Editing a minibinder against a fungal NAD(P)-binding protein

The target is an NAD(P)-binding protein from Mycosphaerellaceae.

Target sequence: MSTHGSLVVFGSGPGIGRNVAALFAERGFSQIVLLSRNTDRLKEDADFVKSKASSAEVINVKIDLSSSDSVRKALEEVDDRLGNAPVEAVLYNAARVGKSEILKFPAEDLKQDLQITVVSLYITAQWALPKLLDTSKNSSYHTPAFLVTSGGLYKNPFPNLFSLSAGKAGQYNLVHSMHKEFQPQGVHCALIVVEGFVKDDAKVTTARHIAEKAWELYDQPKEKGDLDVHIVDPDYAKAMGTRNSDGS

Starting binder sequence: MRRDYRGYFSALMMFDVDDEDFQGLLIELAREFIELLRREFDDEALDRLIRAFNRLARAYNDPDTTRAERQREFNRFADRFLRFAERHR

In silico complex, binder last:
Amino acid sequence: MSTHGSLVVFGSGPGIGRNVAALFAERGFSQIVLLSRNTDRLKEDADFVKSKASSAEVINVKIDLSSSDSVRKALEEVDDRLGNAPVEAVLYNAARVGKSEILKFPAEDLKQDLQITVVSLYITAQWALPKLLDTSKNSSYHTPAFLVTSGGLYKNPFPNLFSLSAGKAGQYNLVHSMHKEFQPQGVHCALIVVEGFVKDDAKVTTARHIAEKAWELYDQPKEKGDLDVHIVDPDYAKAMGTRNSDGS
Amino acid sequence: MRRDYRGYFSALMMFDVDDEDFQGLLIELAREFIELLRREFDDEALDRLIRAFNRLARAYNDPDTTRAERQREFNRFADRFLRFAERHR
């Protein structure tokens, strides 16, 4: 049985986040850290993970991704709780989701959205990447990964969600830079781009199937190291039309 | 077709609607979308979409509704939404 280090999940929740956590625990990640604002939700998500992998240790940490100080304090708590256990994978699965009408949305709320999608992601990367590099040096079997969930808004923005759209574009671009810098050093920075309704009876975009794709991306051999995987529901593709790059 | 309709399809289809962060946004965007559609369409496909939306909104506003019941109403709404998009493509 292959053993793995720790998975740290920023933005746990009832869909993608806890399903990735559960699948990675099933596949041998012995310690799972779940971070979220909502401590009641964290308890439910931890129970879900344990129901799928009873031997995994699940550590809950409260975090407010809209505050750099809260992020840094939460990361100190993660360090304390993990001790010497290596960090092997990170999932950043967080954004503020809400309407933002161009010209009417306050600039301060845009600033807060970008704090969550970009700045706190970067603070997390400052903490995680040195640890992932160290894990990579100490293991010849596994390529540590920094994974970020995304969707079509990074490329196809919606004006009534312009704040989230801008944040997702910045987030994608930041991860792309991390990929260029750290892939040659044995750390896989990548995005999981989900395009379709996430629901239990989806043809493609079920939370479990998305978790399986996240695992496949993580488990890629070092020489492959894809920047992203696109998980596209065929009904989404039809509704959007053909996505020809030149438009027509 | 208007850009706003395509944007609403994209926005509504890209989020995990079981996530509580999406609940209010889903209902708000869907309501706006249906109001736009009522101005231009008056057919059975729209009627079915409106009924599915009303059921979804009631399920999300009723604290006694189980998670499974909300999931079923979302699945019905999503199906009607996709069928409406295909019919009026």
């Amino acid at each position: 049985m292959s053993t793995h280090g720790s998975l740290v999940v920023f933005g746990s929740g009832p869909g993608i986040g806890r399903n990735v956590a559960a699948l990675f625990a099933e596949r041998g990640f012995s310690q799972i850290v779940l971070l979220s604002r909502n401590t009641d939700r964290l308890k439910e998500d931890a129970d879900f993970v344990k129901s799928k992998a009873s031997s995994a240790e699940v550590i809950n940490v409260k975090i407010d991704l809209s505050s750099s100080d809260s992020v840094r304090k939460a990361l100190e708590e993660v360090d304390d709780r993990l001790g010497n256990a290596p960090v092997e994978a990170v999932l950043y699965n967080a954004a503020r989701v809400g309407k933002s009408e161009i010209l009417k949305f306050p600039a301060e709320d845009l600033k807060q959205d970008l704090q969550i999608t970009v700045v706190s992601l970067y603070i997390t990367a400052q903490w995680a990447l040195p640890k992932l590099l160290d894990t990579s040096k100490n293991s010849s079997y596994h390529t540590p990964a920094f994974l970020v969930t995304s969707g079509g808004l990074y490329k196809n923005p919606f004006p009534n969600l312009f704040s989230l759209s801008a944040g997702k574009a910045g987030q994608y671009n930041l991860v792309h830079s991390m990929h260029k810098e750290f892939q040659p050093q044995g750390v896989h920075c990548a995005l999981i781009v989900v395009e379709g309704f996430v629901k239990d009876d989806a043809k493609v975009t079920t939370a479990r199937h998305i978790a399986e794709k996240a695992w496949e991306l993580y488990d890629q051999p070092k020489e492959k190291g894809d920047l992203d995987v696109h998980i596209v529901d065929p009904d989404y593709a039809k509704a959007m039309g053909t996505r020809n790059s030149d438009g027509s | 077709m208007r850009r706003d309709y395509r944007g609403y399809f994209s926005a509504l289809m890209m989020f995990d609607v079981d996530d509580e962060d999406f609940q209010g946004l889903l209902i708000e965007l869907a309501r706006e979308f249906i109001e736009l559609l009522r101005r231009e369409f008056d057919d059975e496909a729209l009627d079915r979409l409106i009924r599915a939306f009303n059921r979804l909104a009631r399920a999300y506003n009723d604290p006694d509704t189980t998670r499974a019941e909300r999931q079923r109403e979302f699945n019905r709404f999503a199906d009607r939404f996709l069928r409406f998009a295909e019919r009026h493509r």

Every structure and outcome here comes from computation, not from measured affinities.

What does the binder mutant A85→G/R89→Q do? A85 grazes target A239, and R89 brushes target residues K238 to T242. Prediction: binding is about the same, so the starting sequence remains the working design. G85 still grazes A239, Q89 rests on target G241, and binder L82 gains contact with A239. The original light contacts probably contribute little.

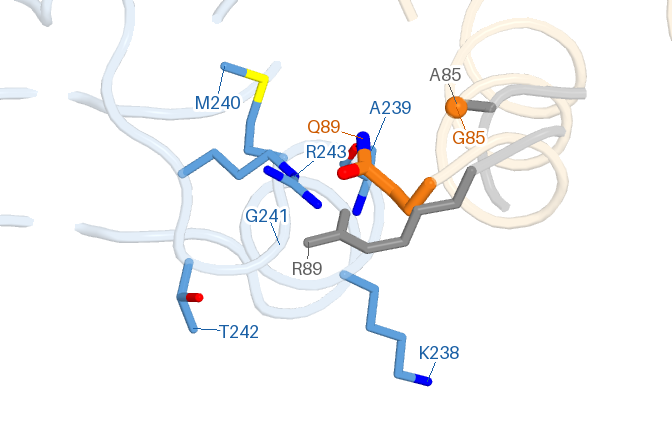
R89→Q and A85→G near target K238 to R243, with old side chains in gray, new ones in orange and target residues in blue. Only one of the repeated predictions is pictured each time, with dashes for its possible hydrogen bonds; the text counts only contacts that most of the models share.

What happens with D16→L/N75→I? Loop residue D16 lies against target V198, while N75, in helix 4, hydrogen-bonds to target D201. Prediction: a large loss, and the mutant is dropped. No reliable bound arrangement emerges. Isoleucine cannot make asparagine's side-chain hydrogen bond, and leucine may disturb the loop, but either edit could be responsible.

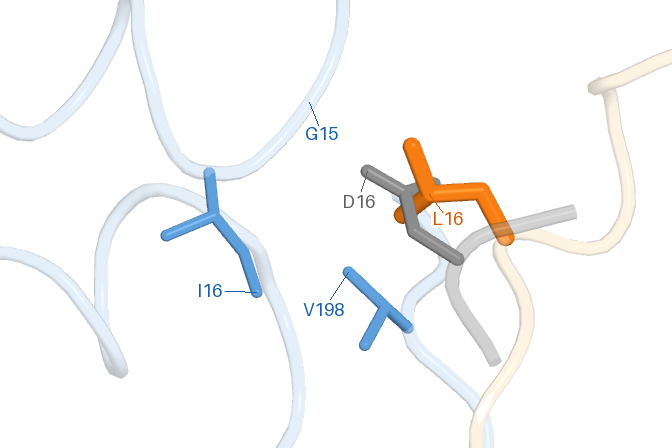
D16→L with target G15, I16 and V198.

How does A11→L/R67→Q fare? A11, in helix 1, nestles against target F158 and L161, and R67 sits near the like-charged target R18. Prediction: binding is much weaker, and neither edit is kept. The model cannot place the binder with confidence. Leucine may overfill a space suited to alanine, though the effect of R67→Q cannot be separated out.

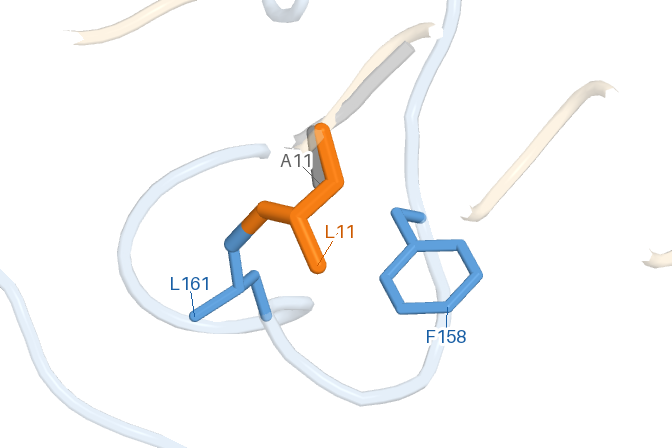
A11→L with target F158 and L161.

What about R6→K/L29→M? R6 leans on target M240, and L29, in helix 2, touches target K99 and L161. Prediction: little change, so the working design stays. K6 only skims target M240 and R243. M29 keeps L161, but it and binder E28 lose contact with K99. Flexible methionine seems an adequate substitute for leucine.

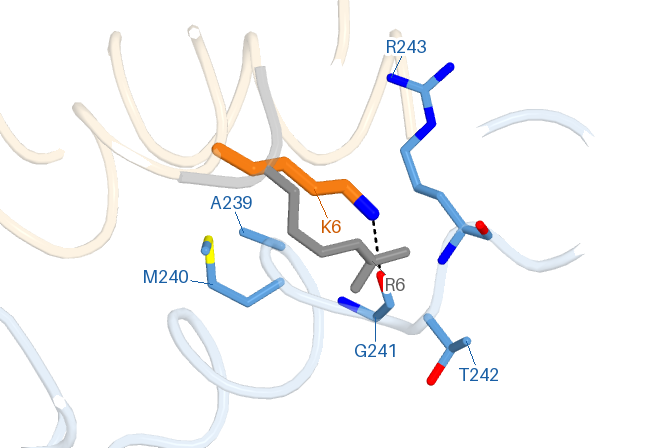
R6→K beside target A239 to R243.

Does M14→F/L29→V make a difference? Loop residue M14 touches target L153, and L29 touches target K99 and L161. Prediction: binding holds roughly level, and the edits are set aside. F14 reaches target V97, L153, L164 and K168, while V29 meets target F158. Binder D19 gains a salt bridge to target R41, but helix 4 loses packing against target K199 and D201, so gains and losses may cancel.

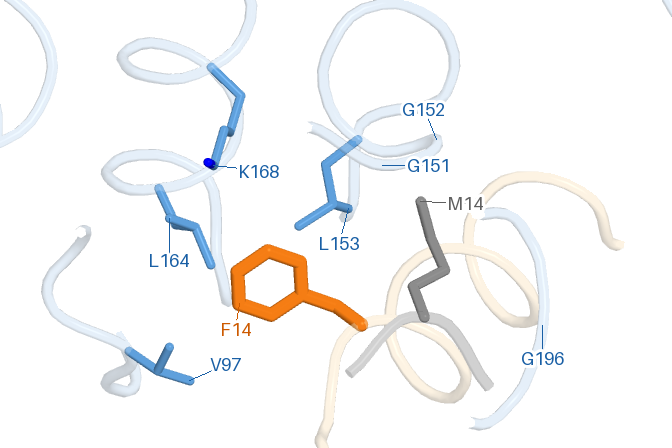
M14→F among target V97, L153, L164 and K168.

What follows from R89→F? The binder's terminal arginine lightly touches target K238 to T242. Prediction: no appreciable change, and R89 stays. F89 finds no lasting partner, suggesting that this chain end offers an aromatic ring little to settle into.

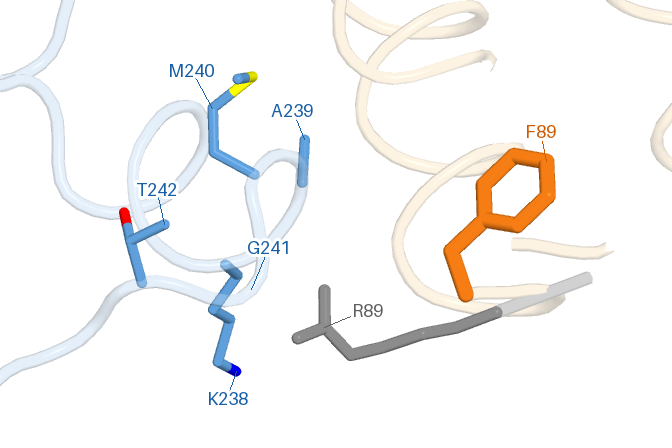
R89→F near target K238 to T242.

What is the effect of L12→F? L12, in helix 1, just reaches target F197. Prediction: binding is essentially unchanged, and the edit is not adopted. F12 lies against F197, a reasonable pairing of aromatic rings, but binder F22 loses contact with target V97, perhaps offsetting it.

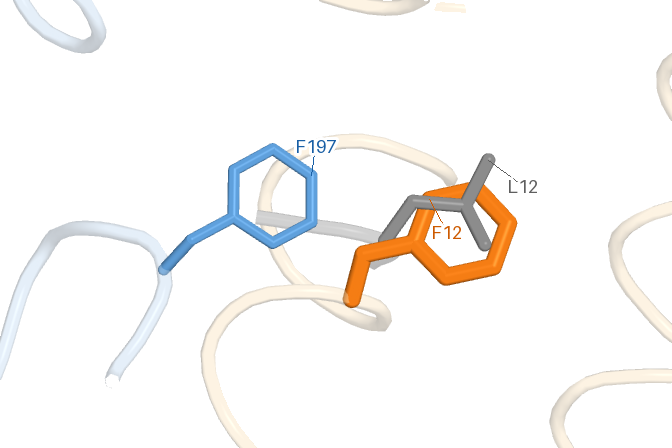
L12→F beside target F197.

How does Y8→E/L82→K turn out? Y8 rests on target F158 and hydrogen-bonds to target N160, while L82 touches target F197 and D235. Prediction: the pair impairs binding and is discarded. The binder's placement becomes uncertain. Both edits put charge beside a target phenylalanine, which plausibly costs hydrophobic packing, though their shares are unknown.

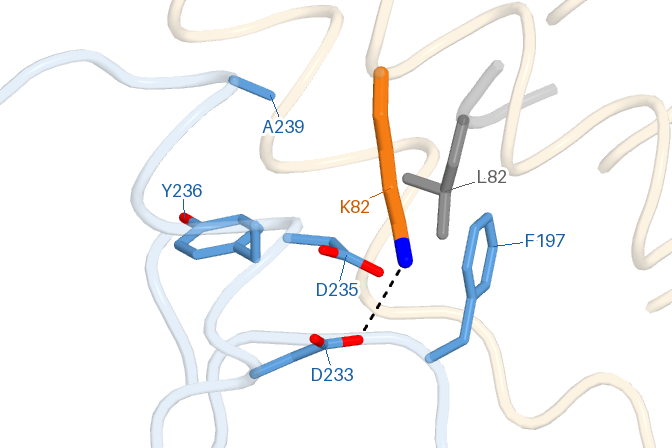
L82→K with target F197, D233, D235, Y236 and A239.

What comes of D21→G/A85→F? D21 skims target R37, and A85 skims target A239. Prediction: neither gain nor loss, leaving the working design as it is. G21 has no steady partner, F85 and binder L82 press on A239, and binder E28 loses target K99. With both glycine and phenylalanine tolerated, position 85 appears permissive.

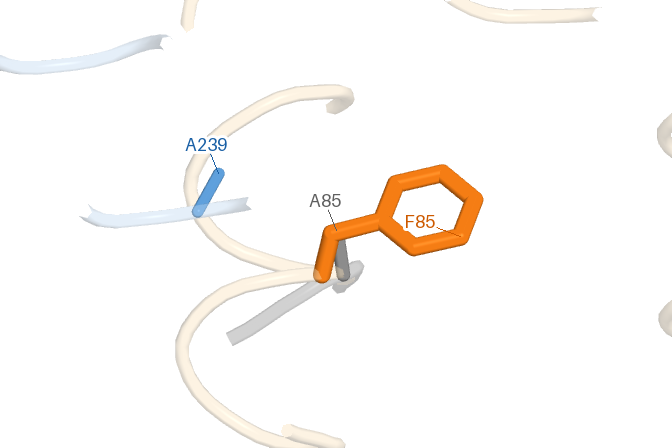
A85→F beside target A239.

What does D18→S/R89→N bring? Loop residue D18 grazes target P14, and R89 brushes target K238 to T242. Prediction: binding is stronger, and this mutant becomes the working design. S18 lightly touches target P14, G15 and V198, and N89 hydrogen-bonds to the backbone of target K238. Binder V17 now packs against target F197 and forms a backbone hydrogen bond with target V198, while binder F74 loses its packing. A better-seated loop or an anchored chain end could explain the predicted gain.

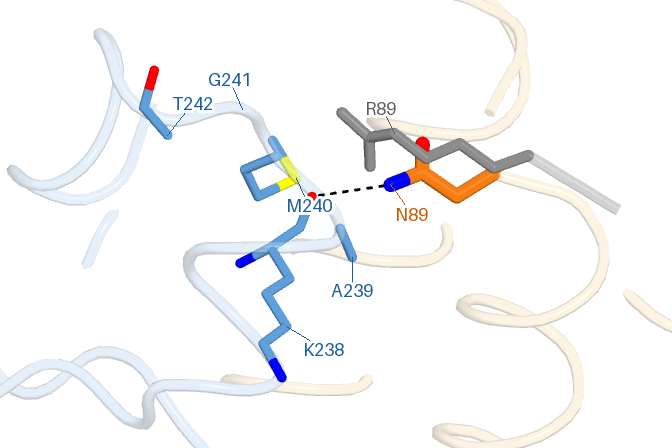
R89→N near target K238 to T242.

What happens with L29→F? L29 sits against target K99 and L161. Prediction: a large loss, so leucine stays. F29 keeps both partners and adds target N160, but hydrogen bonds vanish elsewhere: binder Y8 to target N160, and the backbone links from binder M13 and F15 to target F197 and V198. Since methionine and valine were tolerated in earlier mutants, the bulky, rigid ring probably shifts the binder out of register.

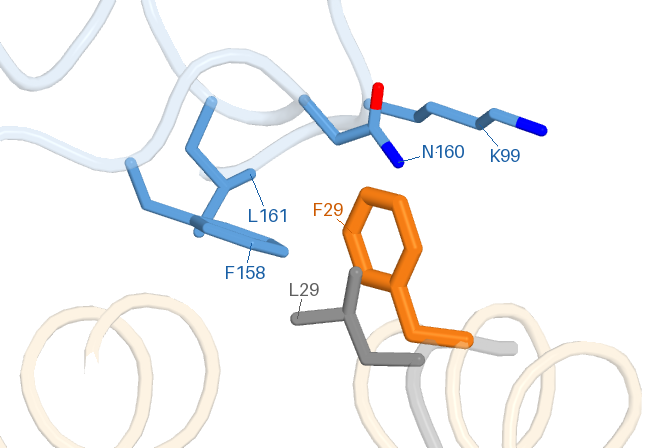
L29→F with target K99, F158, N160 and L161.

How does L12→F/E86→Q fare? L12 grazes target F197, while E86 forms a salt bridge with target K238 but lies near the negatively charged target D235. Prediction: the pair improves binding, and both edits enter the working design. F12 packs against F197, Q86 rests on target K238 and A239, and binder N89 gains a hydrogen bond to the target A239 backbone. Binder Y8 and M13 lose their hydrogen bonds to target N160 and F197. L12→F alone was neutral earlier, which points to relief of charge repulsion at 86, but the background has changed and the edits may cooperate.

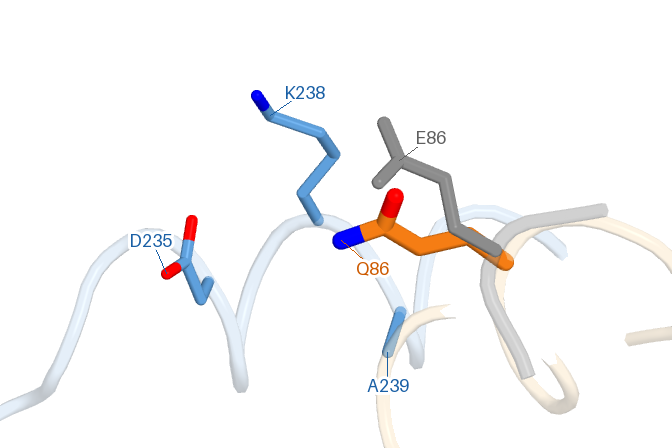
E86→Q with target D235, K238 and A239.

What about M13→S? Loop residue M13 touches target G152, E195 and Y236, and its backbone hydrogen-bonds to that of target G196. Prediction: a gain, and S13 joins the working design. Serine hydrogen-bonds to the backbones of target G152 and V194 while still touching Y236. A small hydroxyl side chain likely suits these backbone groups better than a long hydrophobic one.

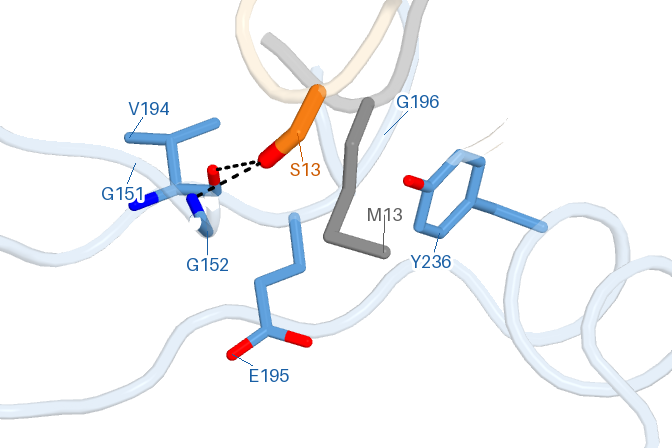
M13→S among target G152, V194, E195, G196 and Y236.

Does G7→E matter? G7, in helix 1, has only a glancing contact with target F158. Prediction: binding stays much the same, and glycine is retained. E7 lies against F158, and binder R3 gains a hydrogen bond to target N160. These additions may be too exposed to solvent to count for much.

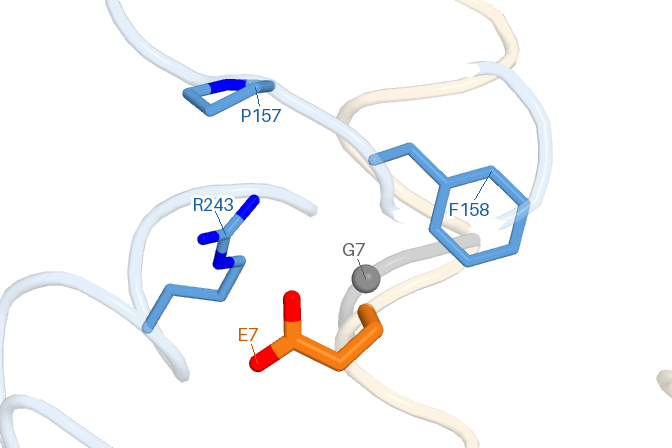
G7→E near target P157, F158 and R243.

What results from S10→E/F74→M? S10 lightly touches target L153, N156, Y236 and M240, while F74 now has no steady target partner. Prediction: binding is weaker, and the mutant is left behind. E10 presses on N156 and M240, and M74 stays out of steady contact. Glutamate may be costly in this partly hydrophobic spot, or methionine may support the binder's fold less well. The contacts do not settle it.

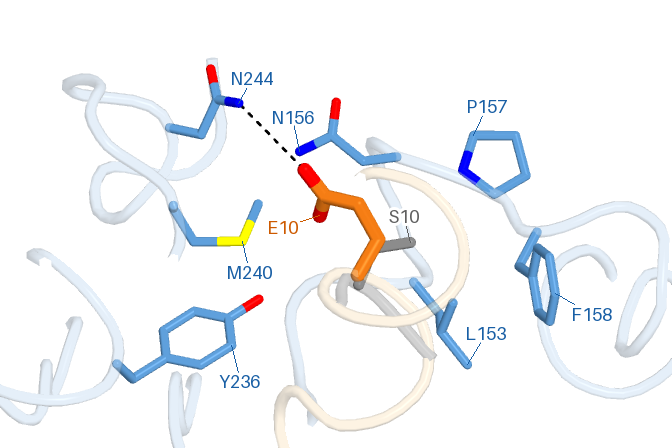
S10→E with target L153, N156, Y236 and M240.

What does Y5→V do? Y5, in helix 1, makes no sustained contact with the target. Prediction: no real change, so the working design keeps Y5. Valine makes no steady contact either, consistent with a position outside the interface.

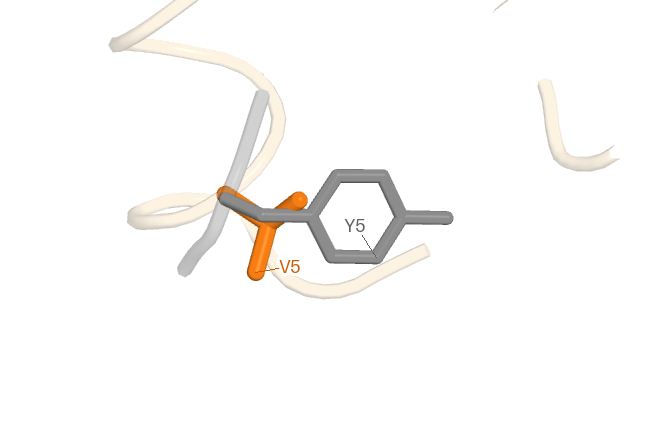
Y5→V, with no target residue close enough to be drawn.

How does V17→M turn out? V17 packs against target F197 and K199, and its backbone hydrogen-bonds to that of target V198. Prediction: binding is far weaker, and valine stays. M17 holds none of these contacts. Binder S13 also loses its hydrogen bond to target G152, and binder F15 and A11 lose target F197 and F158, respectively. Short, branched valine favors an extended backbone and probably holds the loop in a shape that methionine does not.

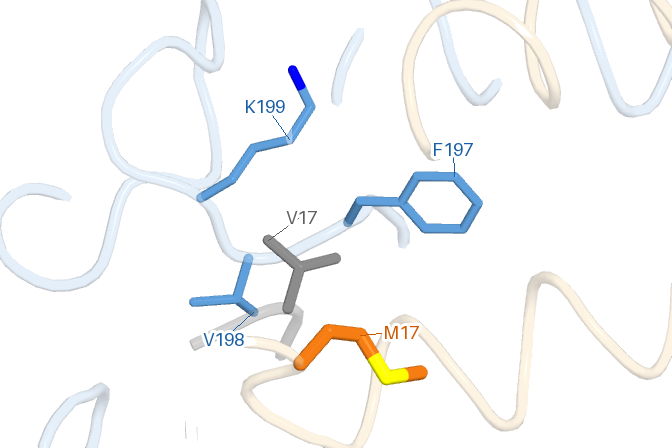
V17→M with target F197, V198 and K199.

The best design overall carries L12→F/M13→S/D18→S/E86→Q/R89→N. Its predicted binding is far stronger than that of the start, and its interface is modelled with confidence.

Final binder sequence: MRRDYRGYFSAFSMFDVSDEDFQGLLIELAREFIELLRREFDDEALDRLIRAFNRLARAYNDPDTTRAERQREFNRFADRFLRFAQRHN

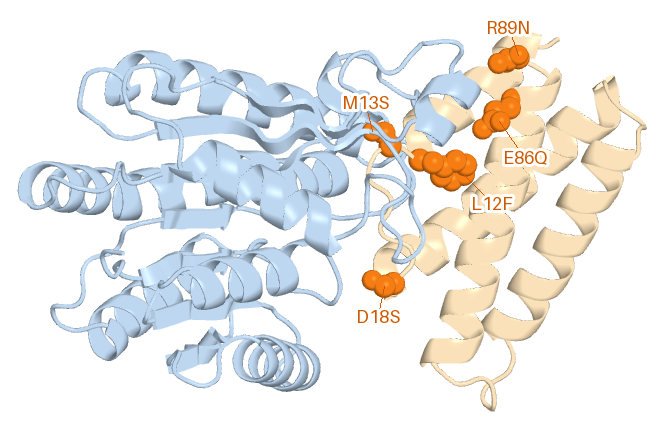
The whole final complex, with the target in pale blue, the binder in pale orange and side chains that differ from the start as orange spheres.

The predictions favor a binder whose loop lies closely along target V194 to K199. Binder M14 forms a backbone hydrogen bond with target G196, and binder F15 and V17 do so with target V198. Position 13 does well with a small hydroxyl side chain, and position 17 with compact, branched valine. Around target F197, the favored design places the hydrophobic binder residues F12, F15, V17, L26, A78, F81 and L82.

On the other flank, binder Y8 and small A11 cover target F158, while binder F22, L25 and L29 cover target V97, K99 and L161 between them. Position 29 appears to need a modest, nonaromatic hydrophobic side chain. Binder E32 and D79 pair with target K99 and K199, respectively, and binder N75 hydrogen-bonds to target D200. Near target D235 and K238, the predictions lean toward neutral amides at binder 86 and 89, although neither was tested alone.

The clearest things to avoid, by these predictions, are phenylalanine at binder 29 and methionine at 17. Paired edits also suggest caution with charge at 8, 10 or 82, bulk at 11, and hydrophobic replacements at 16 or 75. Extra contacts alone are often not enough for a predicted gain, and the largest losses with a reliable structure come when the loop's hydrogen bonds to the target backbone break.